Scientist: The target is an N-acetylglutamate synthase-like GNAT family acetyltransferase from Bacteroidota, and the binder is a 90-residue minibinder.
Target sequence: MNSAIVIRKYKREDKDALLKIMHNNVPKYFAETEIDDYEEYLDNEVQDYYVAIMDEKIIAGAGINYDKDKQLAKISWDLVDTGYHHQGIGSLLLNHRLEVISAKKNIKSIIVRTSQHAYEFYEKKGFKLLERHINYWAEGFHMYKMSYSKLQSS
Starting binder, our first reference: MTEEERRIAEGRRLAEEFFAEVERIQADHAEARARSGDLAAPLRTFKRRVRAAHREVYAVLTEPAYIELVEEHKEFVIYEARQEYRRQQQ

This is the structural model for those sequences.
Amino acid sequence: MNSAIVIRKYKREDKDALLKIMHNNVPKYFAETEIDDYEEYLDNEVQDYYVAIMDEKIIAGAGINYDKDKQLAKISWDLVDTGYHHQGIGSLLLNHRLEVISAKKNIKSIIVRTSQHAYEFYEKKGFKLLERHINYWAEGFHMYKMSYSKLQSS
Amino acid sequence: MTEEERRIAEGRRLAEEFFAEVERIQADHAEARARSGDLAAPLRTFKRRVRAAHREVYAVLTEPAYIELVEEHKEFVIYEARQEYRRQQQ
Repeated sequence: MNSAIVIRKYKREDKDALLKIMHNNVPKYFAETEIDDYEEYLDNEVQDYYVAIMDEKIIAGAGINYDKDKQLAKISWDLVDTGYHHQGIGSLLLNHRLEVISAKKNIKSIIVRTSQHAYEFYEKKGFKLLERHINYWAEGFHMYKMSYSKLQSS
Repeated sequence: MTEEERRIAEGRRLAEEFFAEVERIQADHAEARARSGDLAAPLRTFKRRVRAAHREVYAVLTEPAYIELVEEHKEFVIYEARQEYRRQQQ
């Protein structure tokens, strides 16, 4: 049951809560060296980033980044509080972002670079695998580059 | 020189400045690695500096081919640094 979940835009004061969630996802879902990458992203690279809130607590974050031409949308930095995994929160955040992207006239493709842990989730959501790179992020953390197939009809 | 030729030449100049800055960052990184017992801190500094250099050139580049080229180079050198770090942890 997710009727109490609010999705809103990221604000700077959300950073520490998101970093705590990231730390709790290490080492199972992210490599330790990715903590620095996420902090750099939150400080300097956010474009459209969203948080999910339940009972006034931030429980997840997920974003969109665009190329300079605004033709490619990148699904960016999805993470969910480990205590809230498998409750559909990732789907809510992805659906929200797909709706945001669909409203933009110039987007020709949507991609994600994810790990082996999330590959099946994105596949079920209509993404197709383009590339796989073993140990790309760290030992035991592979990169799966995937493209959203529903924009390929044009 | 046509306007198109001027635009392409400016894009090339900016990309070459980025490549040169990355080479300096790589040299600094090699020196830092040689002096550090903890290799995580040099990697963190390297990634931050490369990303900062990329943001600077990205803000002014307009030629699509060079925008793509500097993005690919940024990703490649960060990837290589990650692989180097990974091998040293084994």
Structures and outcomes alike are computed, not measured: models generated the interfaces, and scoring those gave the predicted effects on binding.

Scientist: Is R55->N, in the binder's helix 2, an upgrade?

Colleague: No, a downgrade, and a large one by prediction. In the reference, R55 forms salt bridges with the target's E40 and E45 and lies against its N44. With N55 the model no longer settles on a placement it can trust, so there are no new contacts to read. Asparagine is polar but uncharged, so it can't form a salt bridge with either acid, which probably explains much of the loss. The reference keeps R55.

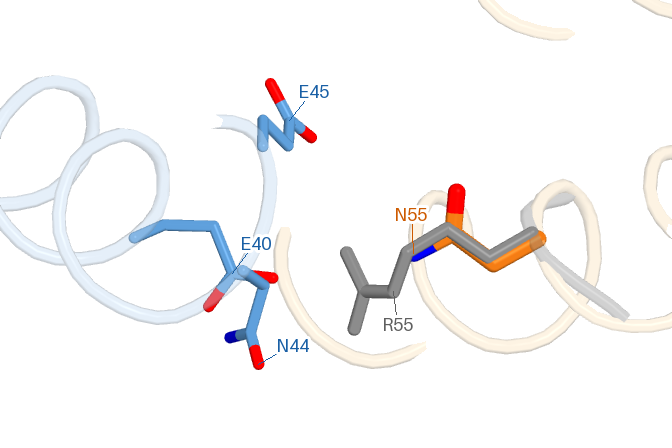
R55->N laid onto the earlier design's pose, with the old side chain in gray, the new one in orange and the target's E40, N44 and E45 in blue. Throughout, dashed lines are the polar contacts of just the one model drawn; the text follows the consensus of the predictions, so the two can differ.

Scientist: Does the R48->K variant, also in helix 2, enhance binding of the binder to the target?

Colleague: No, predicted binding is essentially unaltered. R48 sits at the edge of the interface, only just reaching the target's E40, and K48 does the same. The change swaps one positive side chain for another where there is little contact to begin with, so a flat result is plausible. It isn't carried forward.

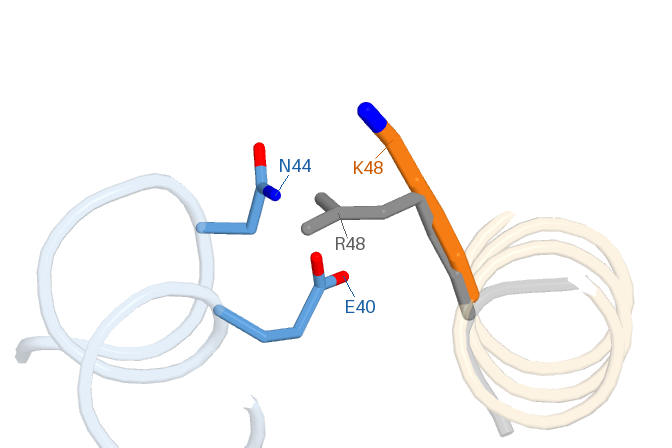
R48->K, shown with the target's E40 and N44.

Scientist: How would E68->S, in helix 3, change the interaction with the target?

Colleague: It would strengthen it, according to the prediction; the gain is plain rather than large. Yet neither E68 nor S68 keeps a steady contact with the target. The change replaces a charged side chain with a small, polar, neutral one, but the contacts don't show why that helps. S68 is carried forward into the reference.

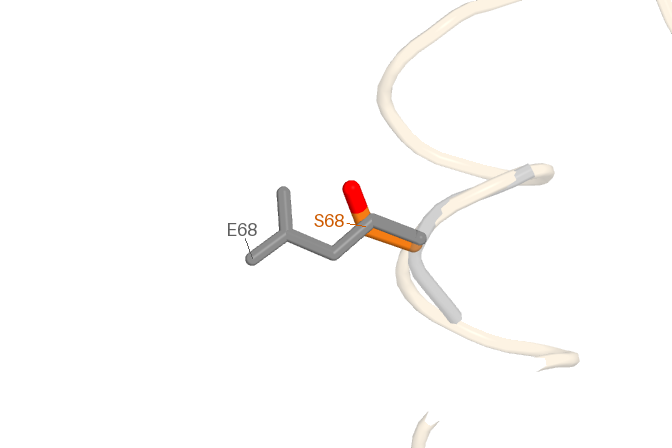
E68->S, with no target residue close enough to be drawn.

Scientist: Tell me whether the F76->Q variant, again in helix 3, gains or loses affinity for the target.

Colleague: It gains affinity in the prediction, again by a plain margin. F76 has no steady contact with the target, and neither does Q76. A greasy aromatic ring gives way to a polar, uncharged side chain, but as with S68, the contacts leave the gain unexplained. The new reference carries both S68 and Q76.

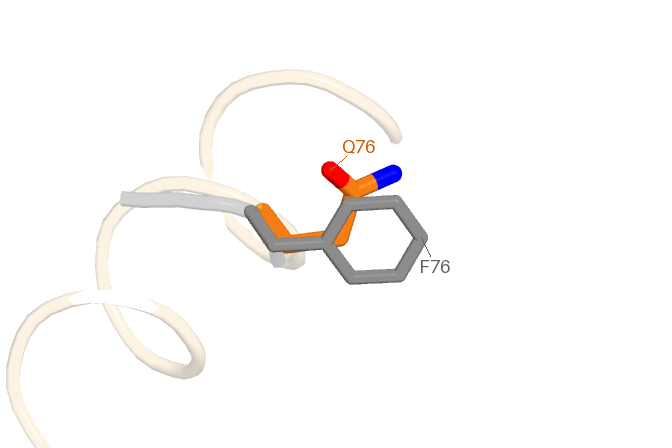
F76->Q, with no target residue close enough to be drawn.

Scientist: R44 is in helix 2 and forms a salt bridge with the target's D36. Should I expect R44->V to leave binding to the target intact, or change it?

Colleague: Change it, for the better: the predicted gain is plain. V44 gives up the salt bridge but still lies against D36. Meanwhile the binder's K47, which already pairs with the target's D37, gains a salt bridge with D36 as well. So D36 still has a positive partner, which may be why the charge at 44 can be spared. V44 joins the reference.

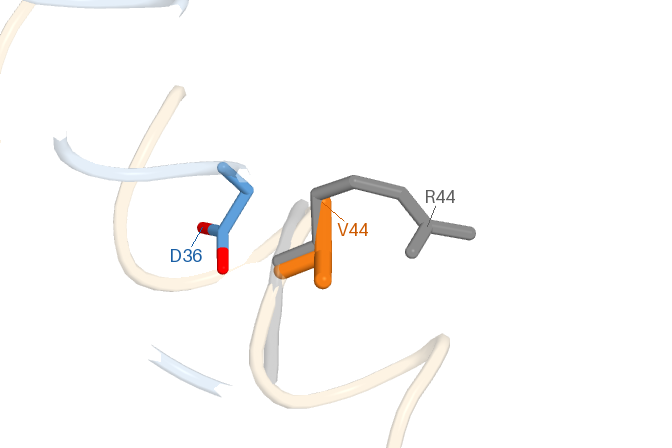
R44->V, shown with the target's D36.

Scientist: Is L61->Y, in the loop after helix 2, an upgrade?

Colleague: No, a downgrade, with a large predicted loss. In the reference, the backbone of L61 hydrogen-bonds to the target's K68. Y61 has no steady contact with the target, and the binder's R82 also stops packing against the target's Y136. Since the lost bond belongs to the backbone, leucine's side chain wasn't making it; the larger, aromatic tyrosine may simply disturb the loop. L61 stays.

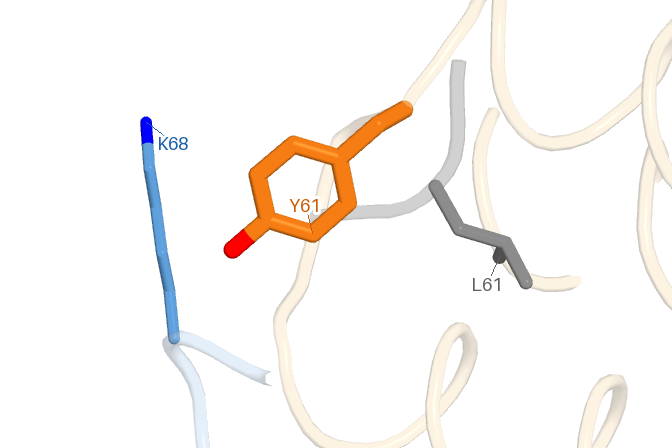
L61->Y, shown with the target's K68.

Scientist: Back to position 44. Does the V44->Y variant enhance binding of the binder to the target?

Colleague: No, it reduces binding, and the predicted drop is large. V44 lies against the target's D36, whereas the model finds no dependable placement for Y44. The likely problem is the bulky aromatic ring, which seems a poor fit beside D36. The reference keeps V44.

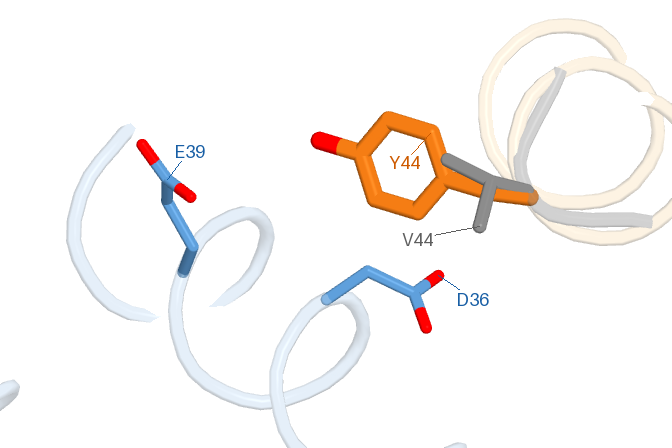
V44->Y laid onto the earlier design's pose, shown with the target's D36 and E39.

Scientist: How would A59->M, next to Y58 in helix 2, change the interaction with the target?

Colleague: It would weaken it, by a large predicted margin. A59 makes only marginal contact with the target's K68, so little is lost directly. But with M59 the model can't place the interface with any confidence. Methionine is much larger than alanine, and the likeliest reading is that there's no room for the extra bulk. A59 stays.

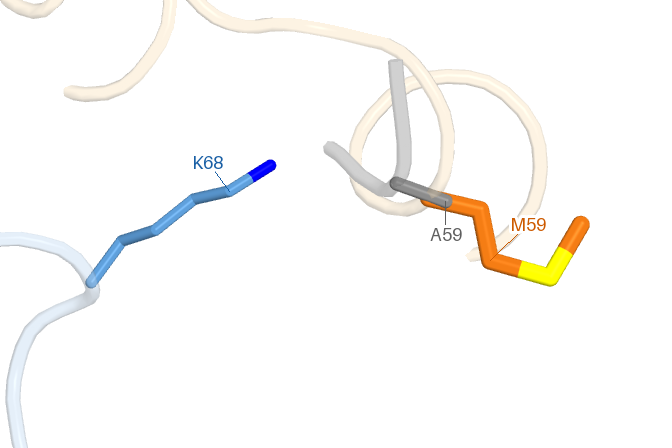
A59->M, shown with the target's K68.

Scientist: Tell me whether the V44->A variant gains or loses affinity for the target.

Colleague: Neither; predicted affinity is about unchanged. A44 still lies against the target's D36, as V44 does. Both side chains are small and nonpolar, so trimming one to the other apparently costs little here. With nothing gained, the reference keeps V44.

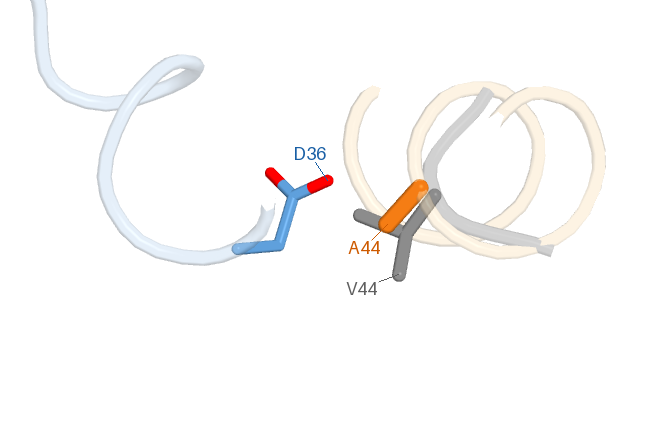
V44->A, shown with the target's D36.

Scientist: Y58 is in helix 2, facing the target's K68. Should I expect Y58->L to leave binding to the target intact, or change it?

Colleague: Change it, for the worse, and the predicted loss is large. Y58 meets K68 in three ways: its side chain packs there, its side chain hydrogen-bonds to K68's backbone, and its own backbone hydrogen-bonds to K68. L58 has no steady contact with the target at all. Leucine is greasy and can't make the side-chain hydrogen bond, which probably accounts for part of the loss. Y58 stays.

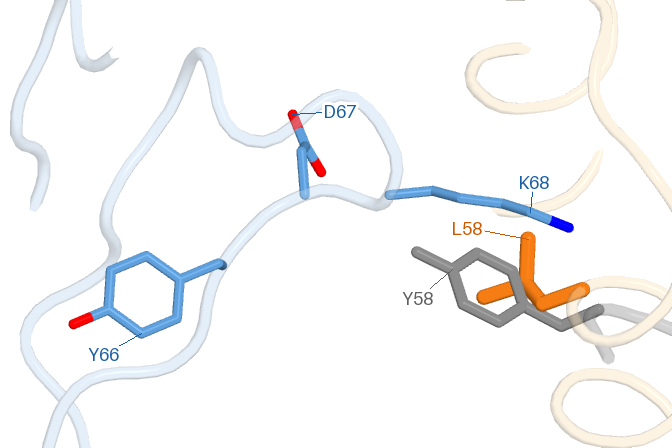
Y58->L, shown with the target's Y66, D67 and K68.

Scientist: Is E75->L, in helix 3, an upgrade?

Colleague: No, a downgrade, again a large one in the prediction. E75 forms a salt bridge with the target's R113; L75 hardly reaches that residue. The binder's R82 also loses both its packing against the target's Y136 and its hydrogen bond to that residue's backbone. Leucine has no charge to offer R113, so the lost salt bridge is a likely cause, with the changes at R82 perhaps adding to it. E75 stays.

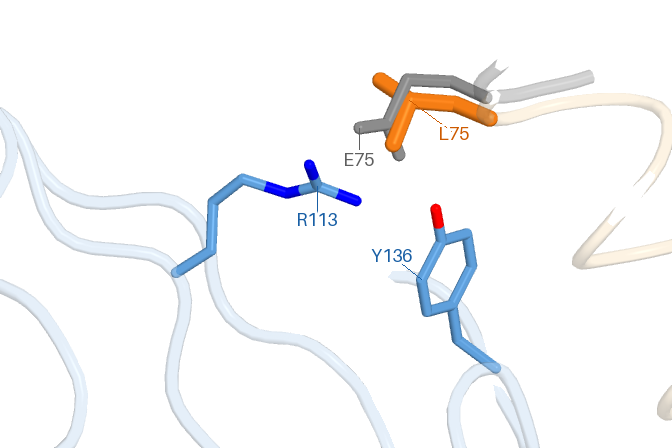
E75->L, shown with the target's R113 and Y136.

Scientist: Does the V44->I variant enhance binding of the binder to the target?

Colleague: No, predicted binding is about unaltered. I44 lies against the target's D36 just as V44 does. It's a slightly larger side chain of the same nonpolar kind, so a similar result makes sense. The reference stays with V44.

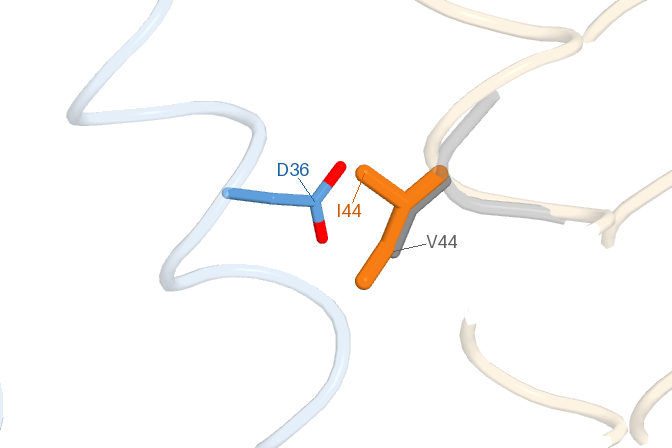
V44->I, shown with the target's D36.

Scientist: How would E31->A, in helix 1, change the interaction with the target?

Colleague: It likely wouldn't change it; the prediction is about level with the reference. E31 has no steady contact with the target, and neither does A31. Removing a charge that has no partner on the target would be expected to matter little. E31 stays.

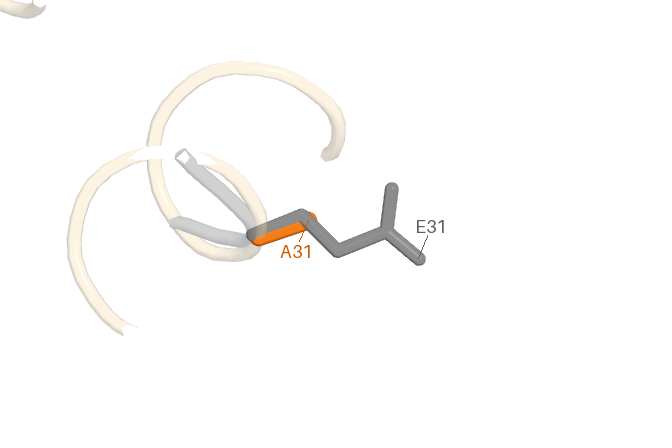
E31->A, with no target residue close enough to be drawn.

Scientist: Tell me whether the R51->Q variant, in helix 2, gains or loses affinity for the target.

Colleague: It loses affinity, with a large predicted drop. R51 forms a salt bridge with the target's D37. For Q51 the model gives no placement firm enough to read contacts from. Glutamine is polar but neutral, so it can't replace that salt bridge, and the missing positive charge is the probable reason. R51 stays.

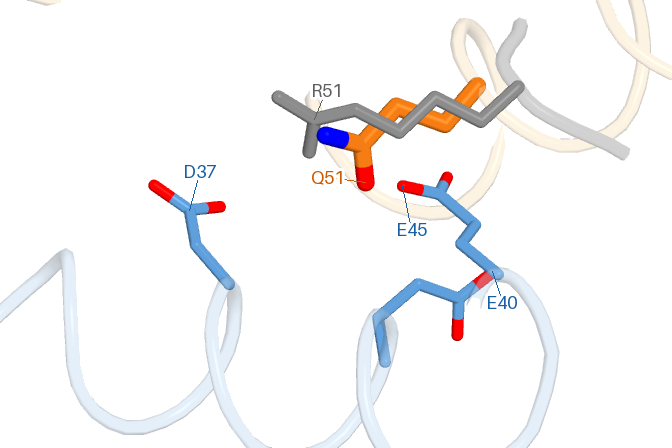
R51->Q, shown with the target's D37, E40 and E45.

Scientist: K47 now pairs with both D36 and D37 of the target. Should I expect K47->E to leave binding to the target intact, or change it?

Colleague: Change it, for the worse, by a large predicted margin. K47 forms those two salt bridges and also hydrogen-bonds to the backbone of the target's T33. With E47, the model offers no trustworthy placement. The change puts a negative charge where the target already has two, so repulsion is the likely cause. K47 stays.

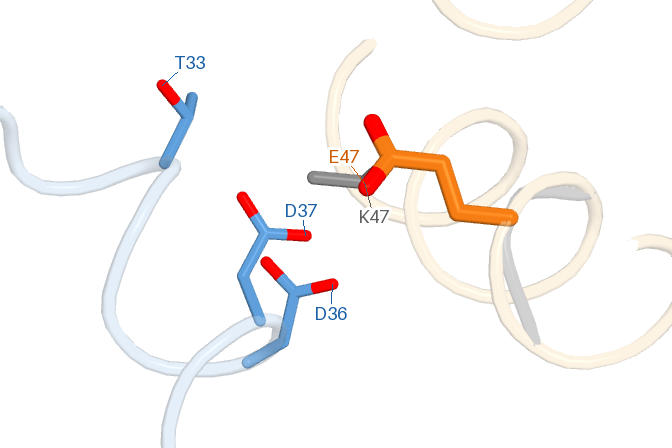
K47->E laid onto the earlier design's pose, shown with the target's T33, D36 and D37.

Scientist: Which design stands as the best, then?

Colleague: The one with R44->V + E68->S + F76->Q. It's predicted to bind far better than the starting design, and its modelled interface is confident.
Best design: MTEEERRIAEGRRLAEEFFAEVERIQADHAEARARSGDLAAPLVTFKRRVRAAHREVYAVLTEPAYISLVEEHKEQVIYEARQEYRRQQQ

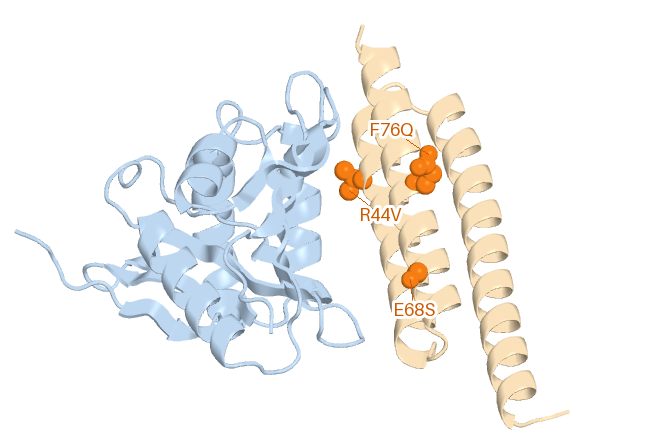
The whole final complex, with the target in pale blue, the binder in pale orange and the side chains that differ from the start as orange spheres.

Scientist: So what does this target want from a binder?

Colleague: Above all, positive charge along helix 2. The target presents D36, D37, E40 and E45 there, and the predictions favor keeping K47, R51 and R55 to meet them. Neutral polar replacements at 51 and 55 are predicted to cost a lot, and so is an acid at 47.

Not every position near an acid needs a charge, though. At 44, beside D36, valine is predicted to do better than arginine, and alanine and isoleucine do about as well as valine. So the predictions favor a small or medium nonpolar side chain there, and tyrosine is one to avoid.

Around the target's K68, they favor tyrosine at 58, for both its packing and its hydrogen bonding, and alanine at 59, where methionine fares badly. They also favor leucine at 61 over tyrosine, although its contact there comes from the backbone.

On helix 3, the charge preference flips: the target's R113 wants an acid, and E75 supplies it. Nearby, I67, Y79, R82, Q83, Y85 and R86 also touch the target in the final model, R86 through a salt bridge with E139. None of those was varied, so keeping them is the cautious choice rather than a tested lesson.

Away from the contacts, the picture is less certain. Serine at 68 and glutamine at 76 are each predicted to help for reasons the contacts don't show, while E31->A and the peripheral R48->K change little. Positions outside the interface are therefore worth trying, but their effects can't be read from the contacts alone.